Engineer: A tyrosine on a helix of the target, a bacterial HD domain-containing protein, sits at the heart of this site.

The target sequence is: MGIVNDTVSFTRMDQGTEEEYRFLEKKFEPLFISLANSVLELLKQLKGDRVGYKIDRYEHSLQAATRAYRDGADEDTIVMTLLHDVGDTLAPENHCELAVAILRPYISDDNLWILKHHAVFQGYYYYHHVGRDRNERDRYRDHPLYQRAVDWCEKWDQVSFDPDYDNLPLEFFEPMVQKVFARNKFRYGD

The starting minibinder is: SNMTFEEDTEIHSDAALTLFEHGYSIEEILSLLRQALKKTGAPDPERIMEIIEEKLKEAEAQQ

A model of the two together, with the target as the first chain:
Amino acid sequence: MGIVNDTVSFTRMDQGTEEEYRFLEKKFEPLFISLANSVLELLKQLKGDRVGYKIDRYEHSLQAATRAYRDGADEDTIVMTLLHDVGDTLAPENHCELAVAILRPYISDDNLWILKHHAVFQGYYYYHHVGRDRNERDRYRDHPLYQRAVDWCEKWDQVSFDPDYDNLPLEFFEPMVQKVFARNKFRYGD
Amino acid sequence: SNMTFEEDTEIHSDAALTLFEHGYSIEEILSLLRQALKKTGAPDPERIMEIIEEKLKEAEAQQ
Repeated sequence: MGIVNDTVSFTRMDQGTEEEYRFLEKKFEPLFISLANSVLELLKQLKGDRVGYKIDRYEHSLQAATRAYRDGADEDTIVMTLLHDVGDTLAPENHCELAVAILRPYISDDNLWILKHHAVFQGYYYYHHVGRDRNERDRYRDHPLYQRAVDWCEKWDQVSFDPDYDNLPLEFFEPMVQKVFARNKFRYGD
Repeated sequence: SNMTFEEDTEIHSDAALTLFEHGYSIEEILSLLRQALKKTGAPDPERIMEIIEEKLKEAEAQQ
């Protein structure tokens, strides 16, 4: 018996048996269940510092998700919208890529593309004021998702800095986040 | 929004039932949905709320 006290017998990966690796696979399954809660805690860390805007990025995230919900966006899109800036906490110079890395196993490829590129699409609204080309997004003008990314930024991201907008609270969205993260699109090795 | 009444109702009913399955009370859910519907332009938000309340009561009765 290679498993004693809830622990495999090996100290090197090449010594493990099929039975031991099947045991480890089962031990890891519950850890994926708590991920949604960890991501929501990361989102809450955006609270407080407005950095010169009228609202902080936590309120911005709730507002964007609220606007998407009210416009009839699907659950995948609402969760992507809620979490689009979650990477700012740990990777402020690479927040799009961190958000993509977190969400890649759980949301559609179409929404991952929009998420990955949302910063350059958002730049249409302000780059010309900071010495950049506002039309940098147009390098993607022939991409089939170009217009969806334009619409996403216009309708839900760039407008979501209004302190008087009536945001839905995080608890409204928490069950949706749990549902999306429970999809288990990836299994071991992906 | 130019969604049909049925499309609006389905979206909000799905959100309501998801909240219910997550442990929220019917009173809490209806309060959140009333807030959500204020700015949607839905073409009969009070009727949507009535339908959702009926669905939530049915779900509660099945527990």

How do they meet?

Analyst: That tyrosine is Y69, and the binder's I11, H12, A15 and A36 gather around it. Binder helix 1 also covers the target's P175, helix 2 reaches R70 and the loop from D166 to P169, and both touch F172. The binder has 63 residues, so every higher number belongs to the target. All the structures and effects here are computed predictions about the interface, not measurements.

Engineer: What does M3R do, in the binder's N-terminal loop?

Analyst: It is expected to enhance affinity. Methionine rests against the target's D71 and G72. Arginine keeps that packing and adds hydrogen bonds to the backbone of R70 and D71, so its long reach and polar tip probably suit this helix end. M3R is carried forward.

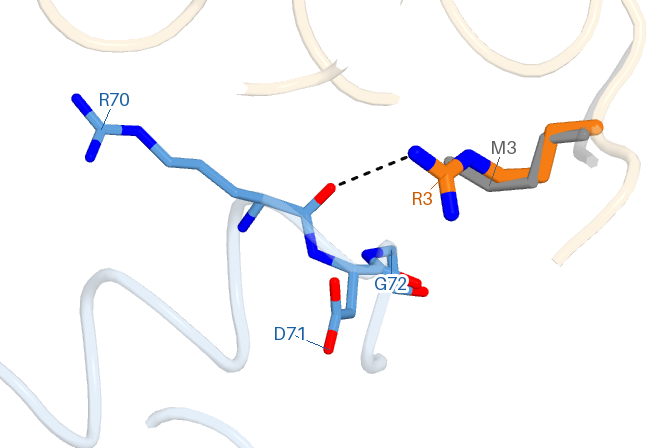
M3R beside target R70, D71 and G72, with the old side chain in gray, the new one in orange and target residues in blue. Each close-up shows one of several predicted models, with close polar atoms joined by dashes; the description keeps to bonds found in a majority of the models.

Engineer: And H12P, in helix 1?

Analyst: Predicted affinity falls sharply against the best design so far. H12 packs against Y69 and hydrogen-bonds to it, whereas the mutant cannot be placed reliably on the target. Proline cannot supply that bond and tends to break helices, and either could contribute.

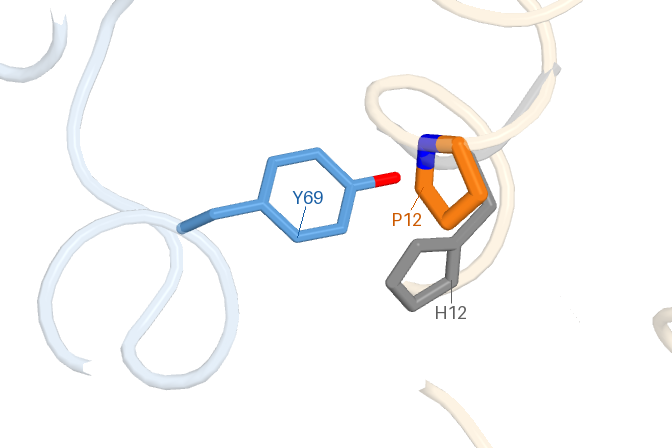
H12P near target Y69, with the mutant overlaid on the earlier pose.

Engineer: How about K39I, in the loop after helix 2?

Analyst: That substitution is expected to reduce affinity greatly. K39 only grazes the target's R70, Y165 and D166, yet with isoleucine no dependable binding arrangement emerges. A branched hydrophobic side chain may suit these polar surroundings poorly, but such faint contacts do not explain so large a loss.

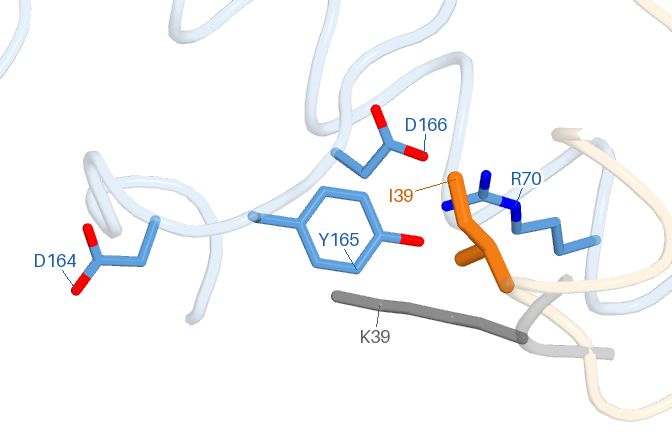
K39I superimposed on the earlier pose, near target R70, D164, Y165 and D166.

Engineer: What happens with T18I, in helix 1?

Analyst: A large reduction in affinity is predicted. Threonine touches P175 and K179 and hydrogen-bonds to the lysine. Isoleucine keeps only P175, and the binder's I11 also comes away from Y69. The position may prefer a small polar side chain, though the lost bond need not be the cause.

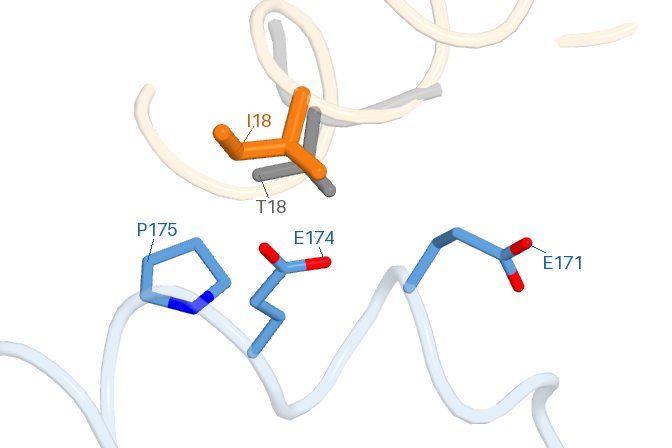
T18I near target E171, E174 and P175, with the old binder overlaid on the new pose.

Engineer: What about L32I, in helix 2?

Analyst: It is expected to reduce affinity. Isoleucine keeps leucine's contact with P169 and adds F172, but other binder residues adjust. T18 loses K179, Q35 bonds to the backbone of D166 instead of its side chain, and K39 approaches the similarly charged R70. Those indirect changes may outweigh the added packing.

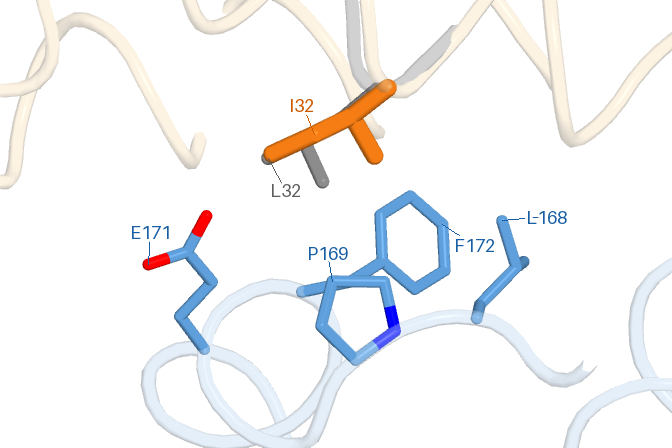
L32I among target L168, P169, E171 and F172.

Engineer: Suppose the N-terminal loop and helix 1 change together, as R3Y/A15F.

Analyst: Modelled affinity drops steeply, and the mutant has no trustworthy placement. Tyrosine replaces the arginine that bonds to the backbone of R70 and D71, while phenylalanine puts a ring where alanine sits against Y69. Lost bonds and crowding are both plausible, but neither substitution can be blamed alone.

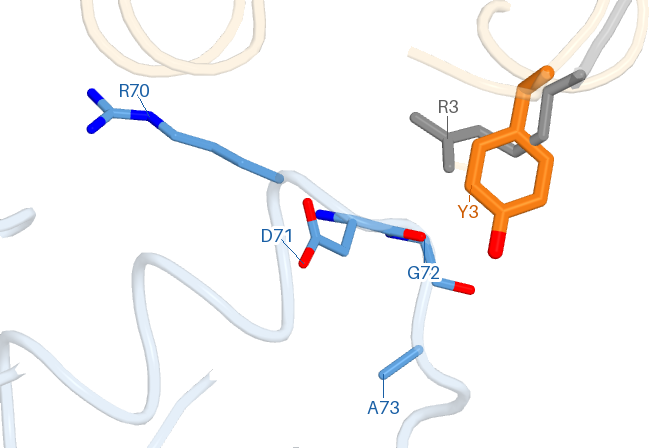
R3Y from the double mutant, overlaid on the earlier pose beside target R70, D71, G72 and A73.

Engineer: How does L33F fare, in helix 2?

Analyst: The prediction is reduced affinity. Both side chains lie against F172, so the ring finds no new partner. Meanwhile R3 loses its hydrogen bonds to the target backbone and I11 loses Y69, which suggests that the extra bulk disturbs the fit elsewhere.

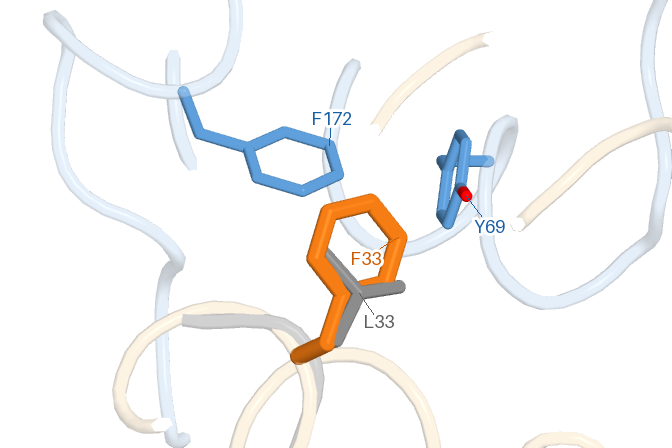
L33F with target Y69 and F172.

Engineer: And A36G, further along that helix?

Analyst: This mutant is also expected to reduce affinity. The backbone hydrogen bond to R70 survives, but alanine's packing against Y69 and L168 disappears. A15 picks up F172, while I11 leaves Y69. Alanine's methyl group probably fills a useful space, and glycine may loosen the helix too.

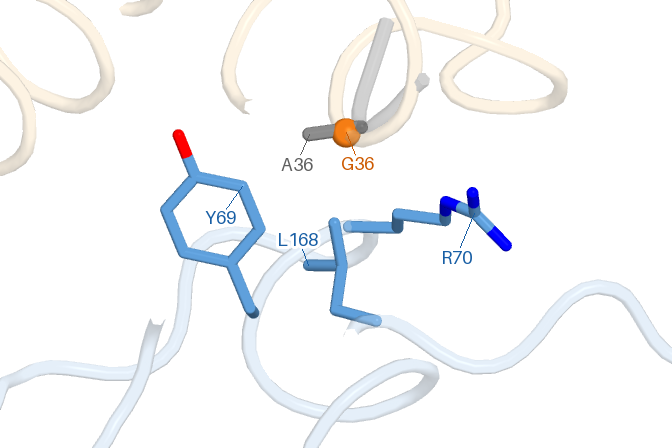
A36G next to target Y69, R70 and L168.

Engineer: What comes of L19E/Y24F, in helix 1 and the loop after it?

Analyst: Together they are expected to reduce affinity severely. L19 covers F172 and P175, and Y24 leans on E171, but the mutant's position on the target is too uncertain to assign contacts. Placing a charge on that hydrophobic patch is a likely cost, although it cannot be separated from removing the tyrosine's hydroxyl.

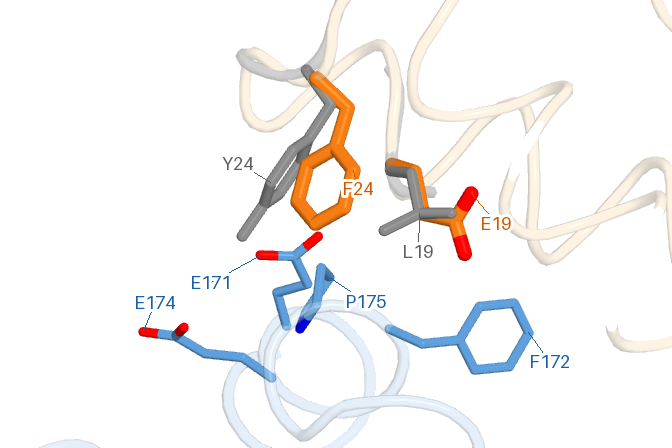
L19E/Y24F superimposed on the earlier pose, with target E171, F172, E174 and P175.

Engineer: What about A15Y/Q35R, one substitution in each helix?

Analyst: Expected affinity stays about the same, so the pair is not kept. Y15 trades alanine's contact with Y69 for packing against F172 and M176 and hydrogen bonds to their backbone. R35 makes a salt bridge with D166, where glutamine has a hydrogen bond. Losses may offset these gains: R3 gives up its bond to R70, I11 leaves Y69, and T18 leaves P175.

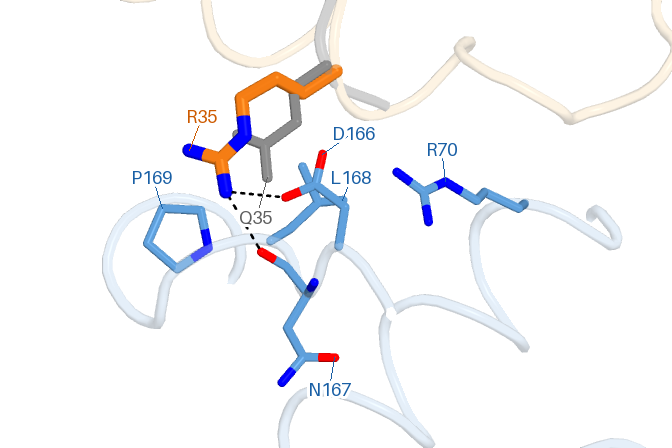
Q35R from the double mutant, with target R70, D166, N167, L168 and P169.

Engineer: And H12F/T18N, both in helix 1?

Analyst: Affinity is predicted to decline. F12 touches Y69 and F172 but lacks histidine's hydrogen bond. N18 keeps P175 and exchanges K179 for bonds to E174 and the backbone of E171. The whole binder shifts, changing R3's backbone partners and separating A15 from Y69, so each substitution's share is unclear.

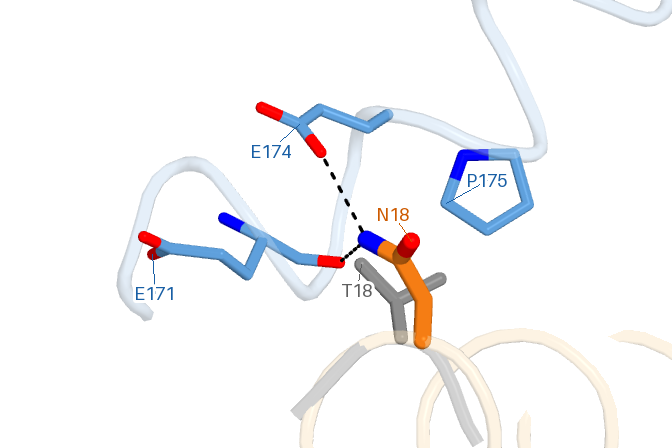
T18N near target E171, E174 and P175, with the old binder superimposed on the double mutant's pose.

Engineer: What does L19M do, in the same helix?

Analyst: It is expected to enhance affinity. Methionine covers F172 and P175 as leucine does, while the binder's Y24 gains packing against P175 and a hydrogen bond to the backbone of E171. The flexible, unbranched side chain may let that loop settle closer. T18 loses K179, so that contact appears dispensable. The best design so far is now M3R/L19M.

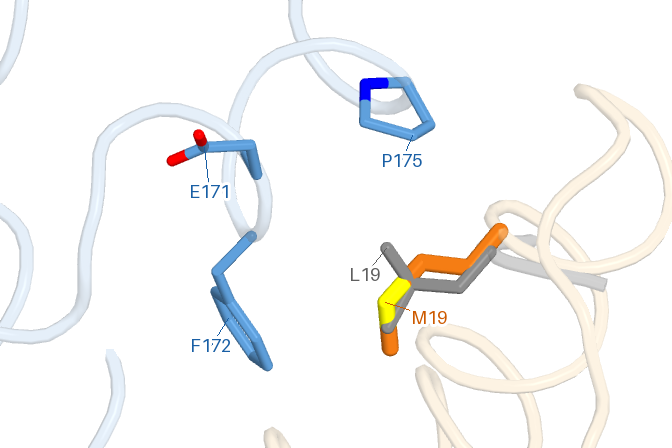
L19M beside target E171, F172 and P175.

Engineer: On that background, how about L33I?

Analyst: Predicted affinity is essentially unchanged, and leucine stays. L33 packs against F172, whereas isoleucine only brushes Y69 and F172. Taken with L33F, this suggests that the position tolerates lighter contact more easily than extra bulk.

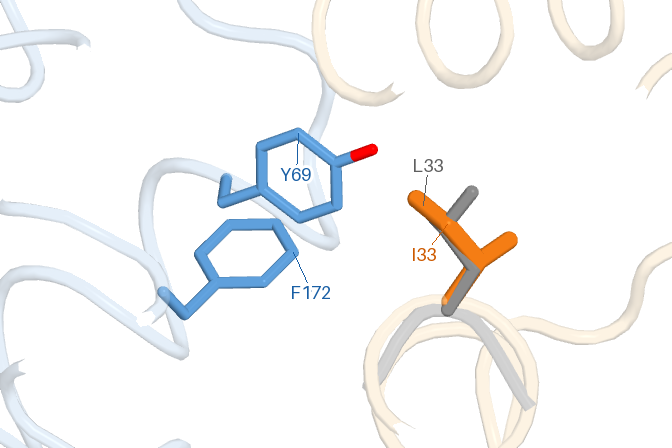
L33I with target Y69 and F172.

Engineer: What follows from Q35S/K39Q, in helix 2 and the next loop?

Analyst: Little change in affinity is expected, and neither is carried forward. Serine gives up glutamine's contacts with R70 and with D166 through L168, while Q39 keeps lysine's packing against R70 and adds a hydrogen bond. The binder shifts, I11 leaves Y69, and R3 bonds to the backbone of Y69 and A73 instead. The new contacts may compensate for the old.

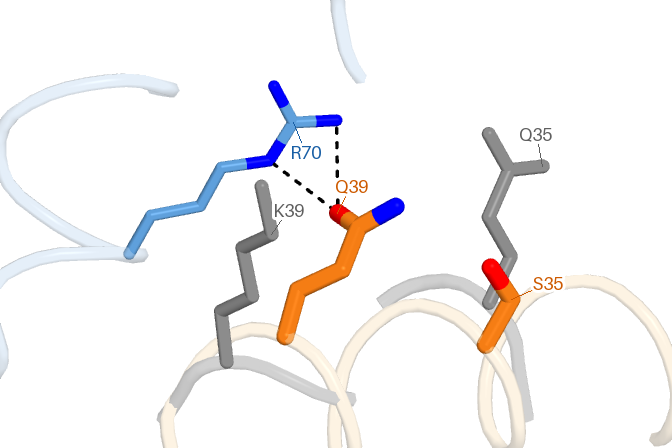
Q35S/K39Q near target R70, with the old binder overlaid on the new pose.

Engineer: And D8E/Q35E, in helices 1 and 2?

Analyst: The pair is expected to enhance affinity, and both are kept. Position 8 makes no lasting target contact with either side chain. E35 retains the backbone bond to R70, loses glutamine's other hydrogen bonds and sits near the likewise negative D166. However, the binder's K39 now forms a salt bridge with D166 and packs against Y165, despite nearing R70. That rearrangement may outweigh the repulsions, but neither substitution is tested alone.

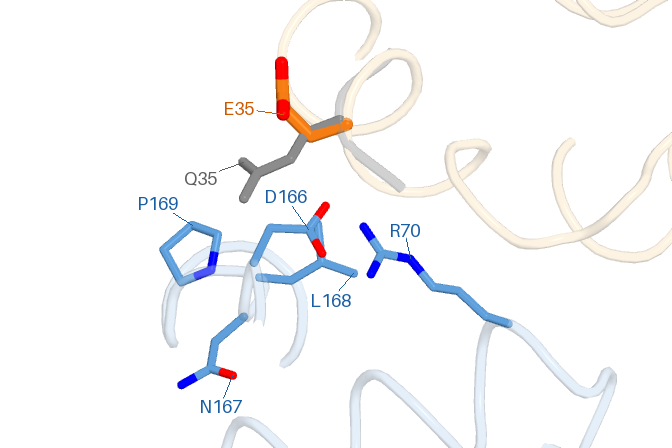
Q35E from the double mutant, with target R70, D166, N167, L168 and P169.

Engineer: Which design comes out best overall?

Analyst: M3R/D8E/L19M/Q35E, which has a confidently modelled interface and is expected to enhance affinity greatly over the start.

Its sequence is: SNRTFEEETEIHSDAALTMFEHGYSIEEILSLLREALKKTGAPDPERIMEIIEEKLKEAEAQQ

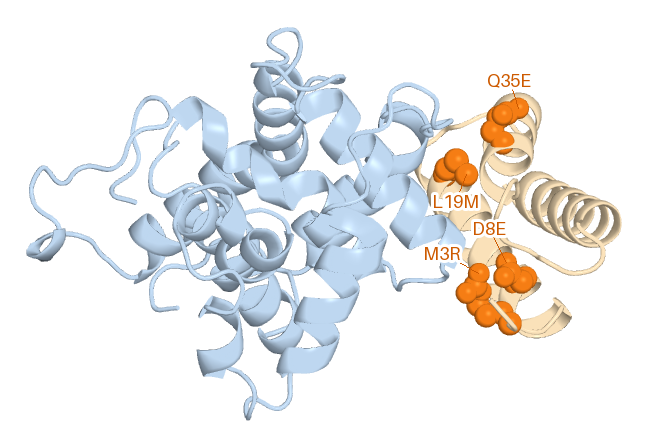
The final complex, with the target in pale blue, the binder in pale orange and side chains that differ from the start as orange spheres.

Engineer: So what does this target want from a binder?

Analyst: The predictions favor a closely fitted core with polar edges. Around the target's Y69, that means packing from I11 and A15, a hydrogen-bonding histidine at 12 and alanine's methyl at 36. Over F172 and P175, they favor flexible, hydrophobic methionine at 19 and leucines at 32 and 33, flanked by T18 and Y24. At the edges, arginine at 3 reaches the target backbone, and lysine at 39 pairs with D166 when E8 and E35 are present. Position 35 accepts varied polar side chains, at least in double mutants.

The predictions disfavor proline at 12, glycine at 36, isoleucine at 18, 32 or 39, and phenylalanine at 33. A negative charge at 19 is suspect too, though seen only in a pair. Added contacts at one position can come with losses at others, so each is best judged across the whole interface.